The target is Ixochymostatin, from Ixodes.

Target sequence: MKTYVLQALLLTLAVAVVRAANTGIEWPPKPQKCAEGETWKECVGSSCAELTCEHPEPSLGCTYDCNYGCYCAPDFFRNANKECVKKDKCP

Starting nanobody (VHH), numbered sequentially along the chain: QVQLQESGGGLVQAGESLRLSCAASGGTFRLNSMGWFRQAPGKEREFVASIRLGDGDTYAMDFVKGRFTISRDNSKNTLYLQMNSLKPEDTAVYYCAAFPYRTYRPKPSSAAYWGQGTQVTVSS

Modelled complex:
């Protein structure tokens, strides 16, 4: 009785570990090729991730959130059409 | 595993409307963006519209701007595409896709998951 319960617990734990390993989405996301004017950034705070034509000045500090994705590269600014452009192309 | 299932496609006349749905099931907690793509016969799959899941910010391509609206119901884990003023040129298979990173303009190659597609046919 006790031996069978221990074997069942070990088998159940092994199945749980396998299920956890097969959660589907790979993390962290693999680097992607971004559009022109964008660059791949990893674990960047939202407030520091990129500049926009509306808010072209850098933030004084970064939020503590962790974002992965394609963001405007240095000296590029996100416009209203969600394109990354040089400052002289901002309205 | 995350599964995406589109529905709501069909045959309609030009000028009519359709609403596509994409139901997401499974562990979706690491998805950061979702979007709609479409593929007409003999053409490459093209991006239509996207939504960022954290803040709900949306983007749509100019060829559908003002006619198509992407939205999401967080409580039902469902993505929508409201398609108004449909044209014969909108005839395509529409695909829902999900992405593990933040982007406005996702590429098809970077999708973590795809739906099976739903046919939209617009007759003149």
């Amino acid at each position: 009785m006790k031996t069978y319960v221990l074997q069942a617990l070990l088998l159940t734990l092994a199945v749980a570990v396998v299920r956890a390993a097969n959660t589907g989405i790979e993390w962290p996301p693999k680097p992607q090729k971004c559009a022109e004017g964008e660059t791949w950034k990893e674990c960047v705070g939202s407030s520091c991730a990129e500049l926009t034509c509306e808010h072209p000045e850098p933030s004084l500090g970064c939020t503590y959130d962790c974002n992965y994705g394609c963001y405007c590269a240095p000296d590029f600014f996100r416009n209203a059409n969600k394109e990354c452009v040089k400052k002289d192309k901002c309205p | 595993q995350v599964q995406l299932q589109e529905s709501g496609g069909g045959l309609v006349q030009a000028g009519e409307s359709l609403r596509l749905s994409c139901a997401a099931s499974g562990g979706t907690f690491r998805l950061n963006s979702m979007g709609w793509f479409r593929q007409a016969p003999g053409k490459e799959r093209e991006f239509v519209a996207s939504i960022r899941l954290g803040d709900g910010d949306t983007y749509a391509m100019d060829f559908v701007k003002g006619r198509f609206t992407i939205s999401r119901d967080n409580s039902k884990n469902t993505l929508y595409l409201q398609m108004n003023s449909l044209k014969p040129e909108d005839t395509a298979v529409y695909y829902c896709a999900a992405f593990p990173y933040r982007t406005y303009r996702p590429k098809p190659s970077s999708a973590a998951y795809w739906g099976q597609g739903t046919q939209v046919t617009v007759s003149s």

Every structure and outcome here reflects a model's prediction of the interface, and none is a laboratory measurement.

The candidate with L31->F and N32->V, both in the binder's CDR1, is predicted to bind about as strongly as the starting design. L31 rests against target I25 and N32 grazes target W27, whereas neither new side chain keeps a stable contact. Binder Y113 also leaves I25. These contacts seem dispensable, and the starting design remains the current lead.

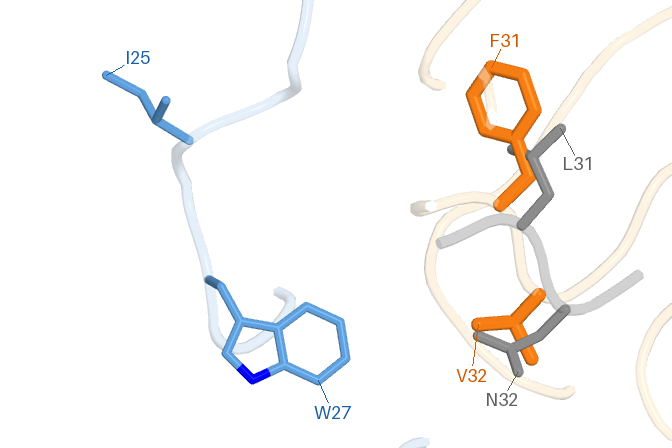
L31->F and N32->V near target I25 and W27, with old side chains in gray, new ones in orange and target residues in blue. Throughout, dashed lines are the polar contacts of just the one model drawn; the text goes by what most predictions agree on, which may be fewer bonds.

With R30->G in CDR1 and Y104->N in CDR3, the binder is predicted to hold the target less tightly. In the current lead, R30 lies against target W27, and the Y104 ring against target R78 and K82. The candidate cannot be placed reliably on the target. Both swaps remove packing surface, but their effects cannot be separated here, and neither is kept.

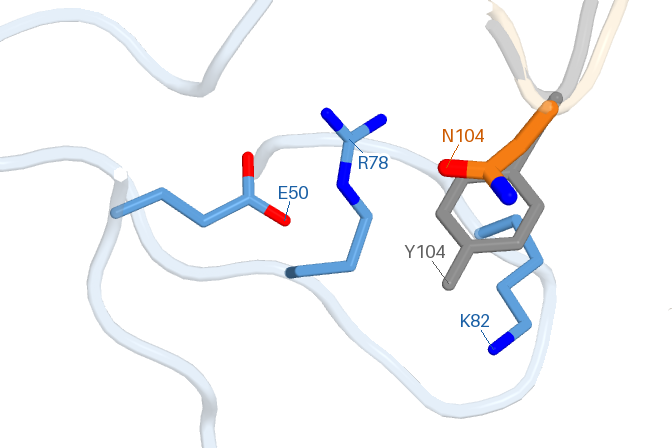
Y104->N with target E50, R78 and K82.

Together, S33->V in CDR1 and Y104->F in CDR3 push predicted binding upward. Position 33 makes no lasting target contact as either residue. F104 meets target R78 and K82 as the tyrosine does, so the hydroxyl appears unnecessary; a plain aromatic ring suits the long aliphatic stems of these basic residues. Binder P100 loses contact with target P29. The contacts do not explain the gain or assign it to either swap, and both enter the current lead.

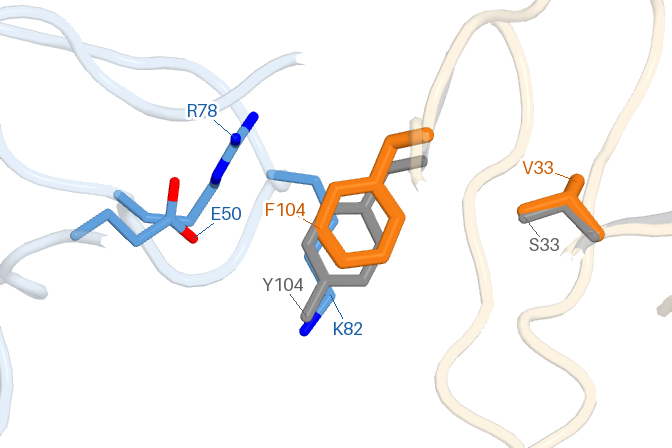
Y104->F and S33->V with target E50, R78 and K82.

Compared with the current lead, the T103->S candidate is judged equivalent in predicted binding. This CDR3 threonine only brushes target C70, and serine, one methyl group smaller, makes no persistent contact. The methyl seems to contribute little, and T103 stays.

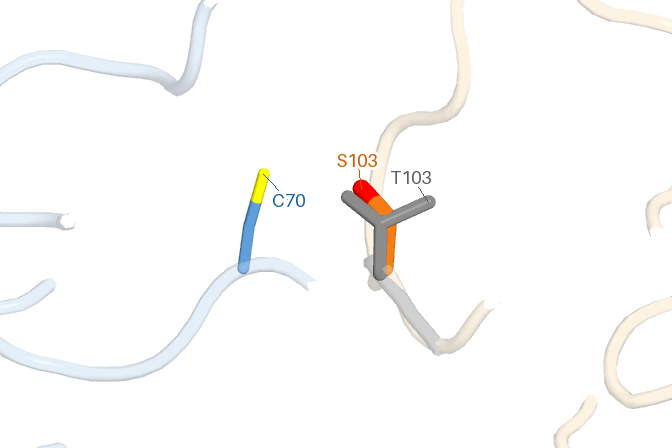
T103->S beside target C70.

For Y113->R, at the end of CDR3, the computed verdict is stabilizing for binding. The tyrosine lies against target I25, while the arginine contacts neighboring G24 and hydrogen bonds to its backbone. Binder V2 now reaches I25, and P100 regains target P29. A long, flexible hydrogen-bond donor may suit the accessible backbone of this target loop better than a rigid ring. The swap joins the current lead.

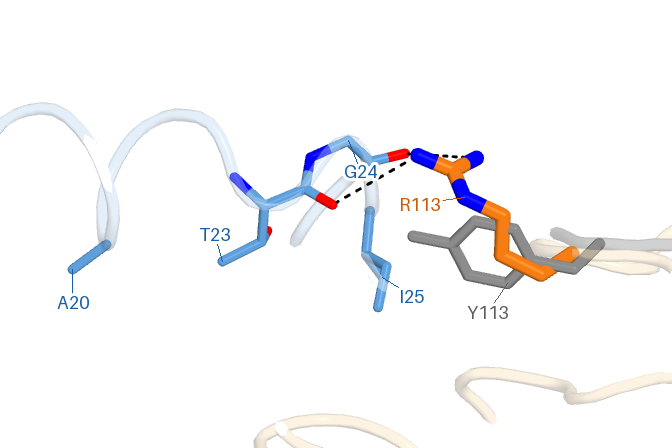
Y113->R with target A20, T23, G24 and I25.

Modelling R30->G alone suggests essentially unchanged binding. The arginine's packing against target W27 gives way to glancing contact with I25 and W27. Meanwhile binder V2 forms a backbone hydrogen bond with target T23, and R113 settles against I25, possibly compensating. This tolerance makes Y104->N the likelier cause of the earlier paired loss, although the background differs. The current lead keeps R30.

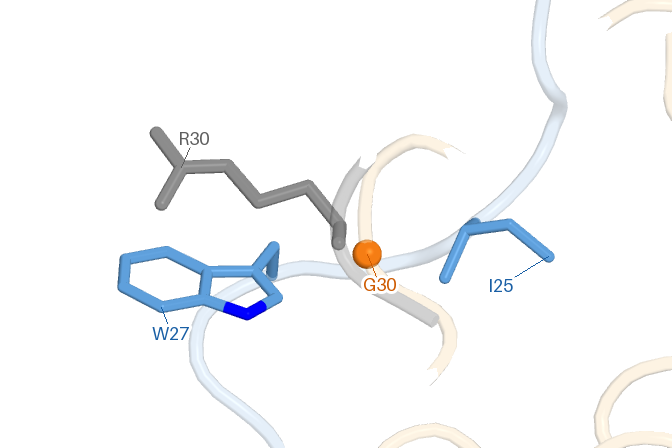
R30->G near target I25 and W27.

The candidate combining R52->N in CDR2 with K107->R in CDR3 is expected to bind more strongly. Position 52 has no stable target contact before or after, and position 107 only skims target K33 in both cases. The changes appear elsewhere: binder Y101 gains packing with target Y68, while R102 gives up its hydrogen bond and packing with target N67. A small adjustment of CDR3 is plausible, but neither swap can be credited alone. Both are carried forward.

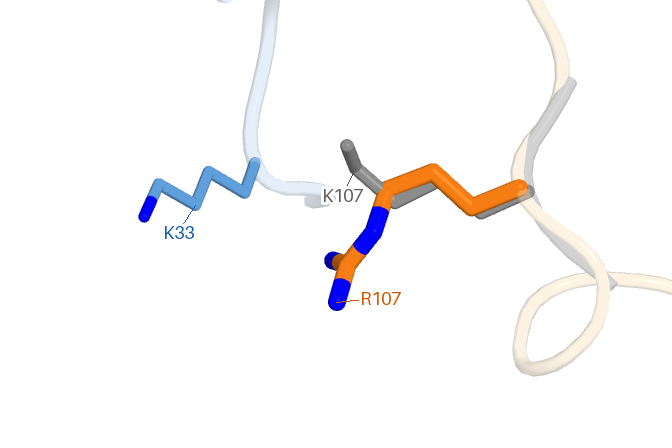
K107->R near target K33.

With R102->L in CDR3, the modelled binder grips the target far less tightly. R102 forms backbone-to-backbone hydrogen bonds with target strand residues Y68 and C70 and packs against Y71. Leucine preserves those bonds but contacts N67 in place of Y71. Backbone pairing therefore seems insufficient, and the arginine's length or charge may matter. The swap is dropped.

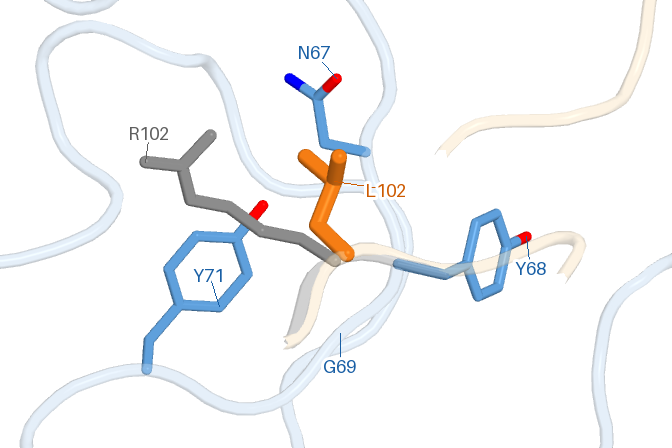
R102->L with target N67, Y68, G69 and Y71.

Pairing Y59->I in CDR2 with R102->L drives predicted binding sharply downward. Y59 lies against target N81 and K82, and the shorter isoleucine holds neither. L102 this time retains both the backbone bonds and the Y71 contact, so lost Y71 packing is unlikely to be the whole explanation for leucine's poor showing. Because R102->L causes a large drop by itself, the cost of Y59->I is unknown. The current lead is unchanged.

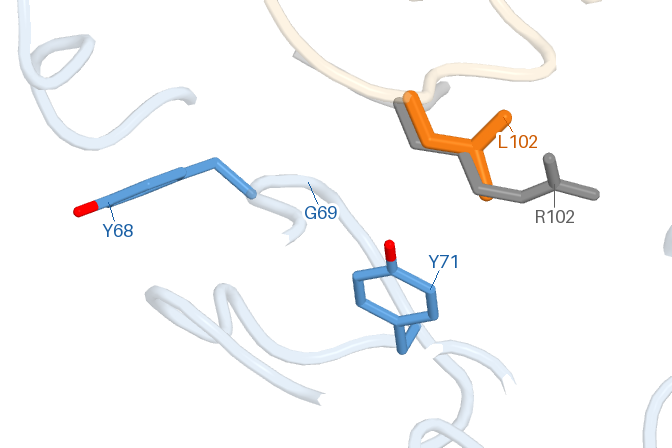
R102->L with target Y68, G69 and Y71.

Set against the current lead, the reversion R113->Y is judged worse in predicted binding. At this stage the arginine only grazes target T23 and I25, whereas tyrosine packs against I25 and hydrogen bonds to its backbone. The contacts thus do not explain the loss, but the result agrees with the earlier preference for arginine, which is retained.

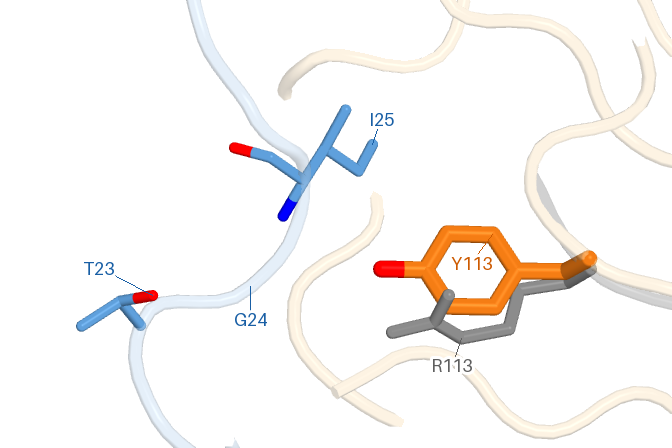
R113->Y with target T23, G24 and I25.

The computed verdict on R102->G is strongly destabilizing for binding. In place of the arginine's backbone pairing with target Y68 and C70 and its contact with Y71, no reliable binding arrangement emerges. Glycine could in principle form the same bonds, but it removes the side chain and may loosen the loop. As with leucine, the result points to a need for the arginine side chain, and R102 stays.

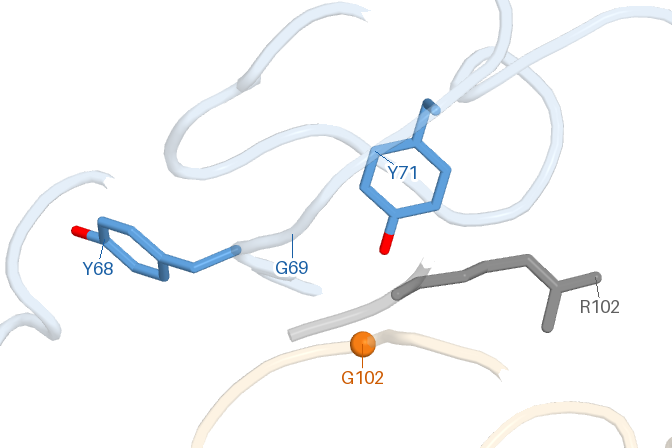
R102->G with target Y68, G69 and Y71.

Modelling Y101->P with A112->G, both in CDR3, suggests much poorer binding. Y101 nestles among target P29, Q32, W40, Y68 and G69, and A112 touches target I25. The candidate has no dependable position on the target. Proline removes a broadly packed ring and constrains the backbone next to the strand-pairing R102, which makes it the likelier cause, although A112->G is not tested separately. Neither swap is kept.

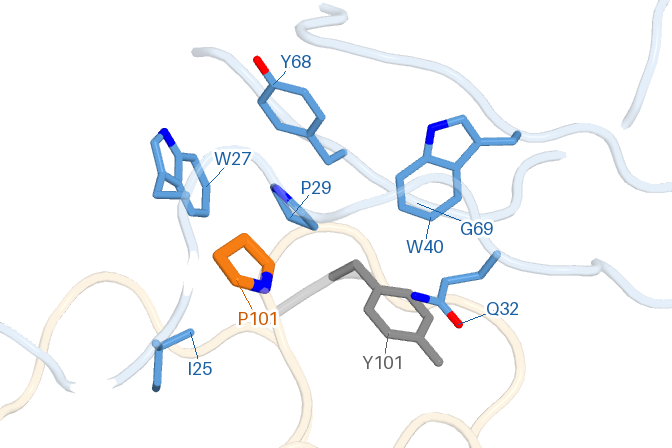
Y101->P, with the variant laid onto the earlier design's pose, among target I25, W27, P29, Q32, W40, Y68 and G69.

The candidate carrying the CDR3 swaps S110->I and R113->G is expected to bind far less strongly. S110 hydrogen bonds to target Q32, whereas isoleucine can only pack against it. G113 loses the arginine's light contact with target T23 and I25. Binder R102 gains a salt bridge to target E50 but also approaches the like-charged target R78. The lost hydrogen bond, the missing arginine or both may be responsible, and the current lead stands.

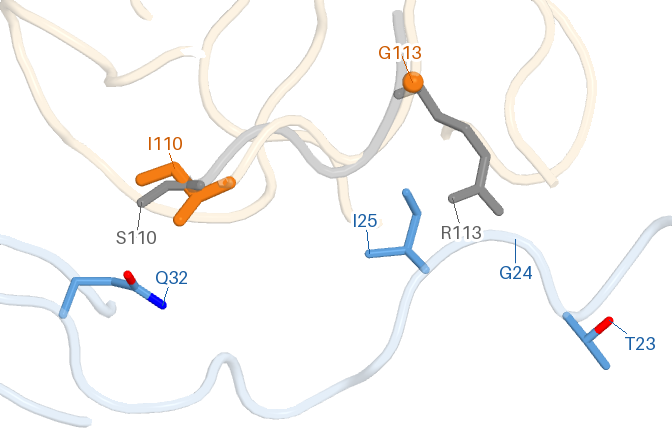
S110->I and R113->G with target T23, G24, I25 and Q32.

With Y59->R in CDR2, the binder is predicted to hold the target more tightly. The tyrosine contacts target N81 and K82, while the arginine keeps only K82. Binder R105 gains a hydrogen bond to the K82 backbone, although it also comes close to the positive charge of target R78. Since position 59 itself gains no contact, the benefit may be indirect, through that new bond. The swap enters the current lead.

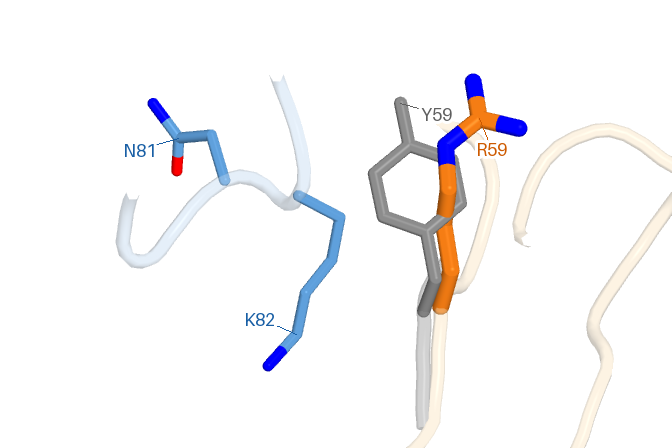
Y59->R with target N81 and K82.

Together, R30->Y in CDR1 and P100->L in CDR3 leave predicted binding about where it is. R30 contacts target W27, while Y30 spreads across target A16, R19, A20, I25 and W27 and hydrogen bonds to the A16 backbone. L100 adds W27 to the proline's contacts with target I25 and P29. Binder L31 and A112, however, both lose I25. The larger side chains may merely redistribute packing over this region, and neither is adopted.

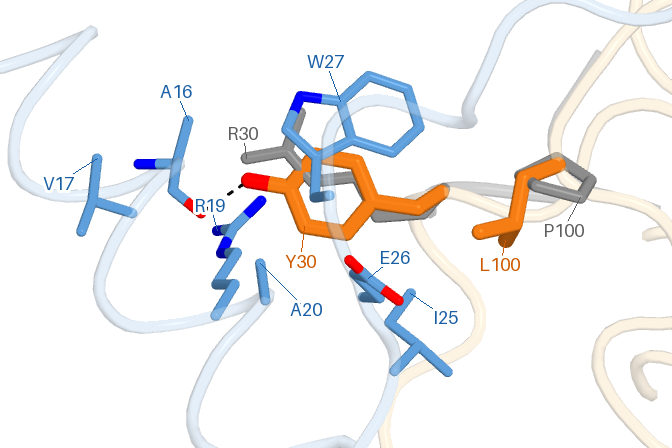
R30->Y and P100->L with target A16, R19, A20, I25 and W27.

Compared with the current lead, the T58->Y candidate is judged better in predicted binding. This CDR2 position makes only marginal contact with target K82 as either residue, and binder L31 and A112 come away from target I25. The contacts offer no explanation for the gain, though an effect on the binder's own conformation is possible. The swap is kept.

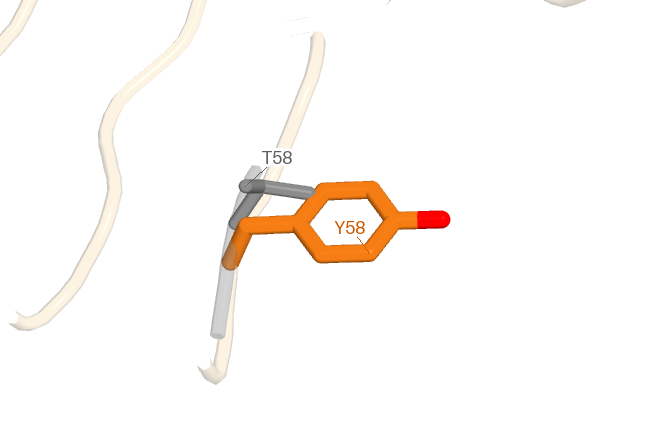
T58->Y, with no target residue close enough to be drawn.

This candidate is the best overall, with a confidently modelled interface and far better predicted binding than the starting design. It carries S33->V, R52->N, T58->Y, Y59->R, Y104->F, K107->R and Y113->R.

Final sequence: QVQLQESGGGLVQAGESLRLSCAASGGTFRLNVMGWFRQAPGKEREFVASINLGDGDYRAMDFVKGRFTISRDNSKNTLYLQMNSLKPEDTAVYYCAAFPYRTFRPRPSSAARWGQGTQVTVSS

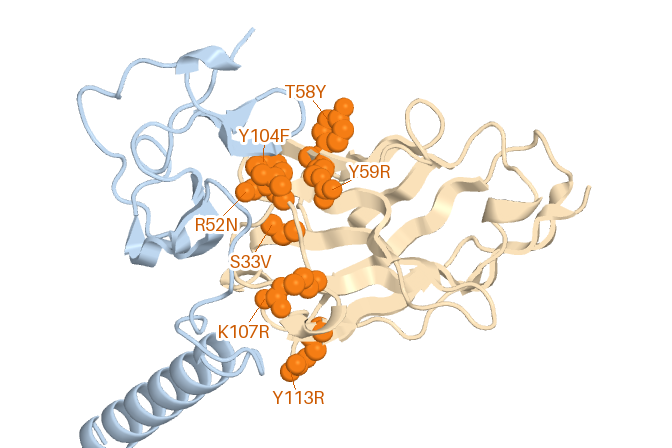
The whole final complex, with the target in pale blue, the binder in pale orange and side chains that differ from the start as orange spheres.

For this target, the predictions favor an interface centered on CDR3. Binder Y101 supplies an aromatic ring among target P29, Q32, W40, Y68 and G69. Position 102 pairs with the backbone of target Y68 and C70 and favors arginine. An aromatic at 104, with phenylalanine sufficient, covers target R78 and K82, and binder D57 forms a salt bridge to K82. Arginine is preferred over tyrosine at 59, beside target K82, and at 113, beside target G24 and I25. The polar binder residues S110 and R107 both hydrogen bond to target Q32 in the final model. Tyrosine at 58 is also favored, without a clear contact to account for it.

The predictions argue against leucine or glycine at 102 and, less certainly because they are tested only in pairs, against proline at 101, asparagine at 104, isoleucine at 110 and glycine at 112 or 113. Binder positions 30 to 32, 100 and 103 tolerate the swaps tried, and extra bulk around target I25 and W27 brings no predicted gain.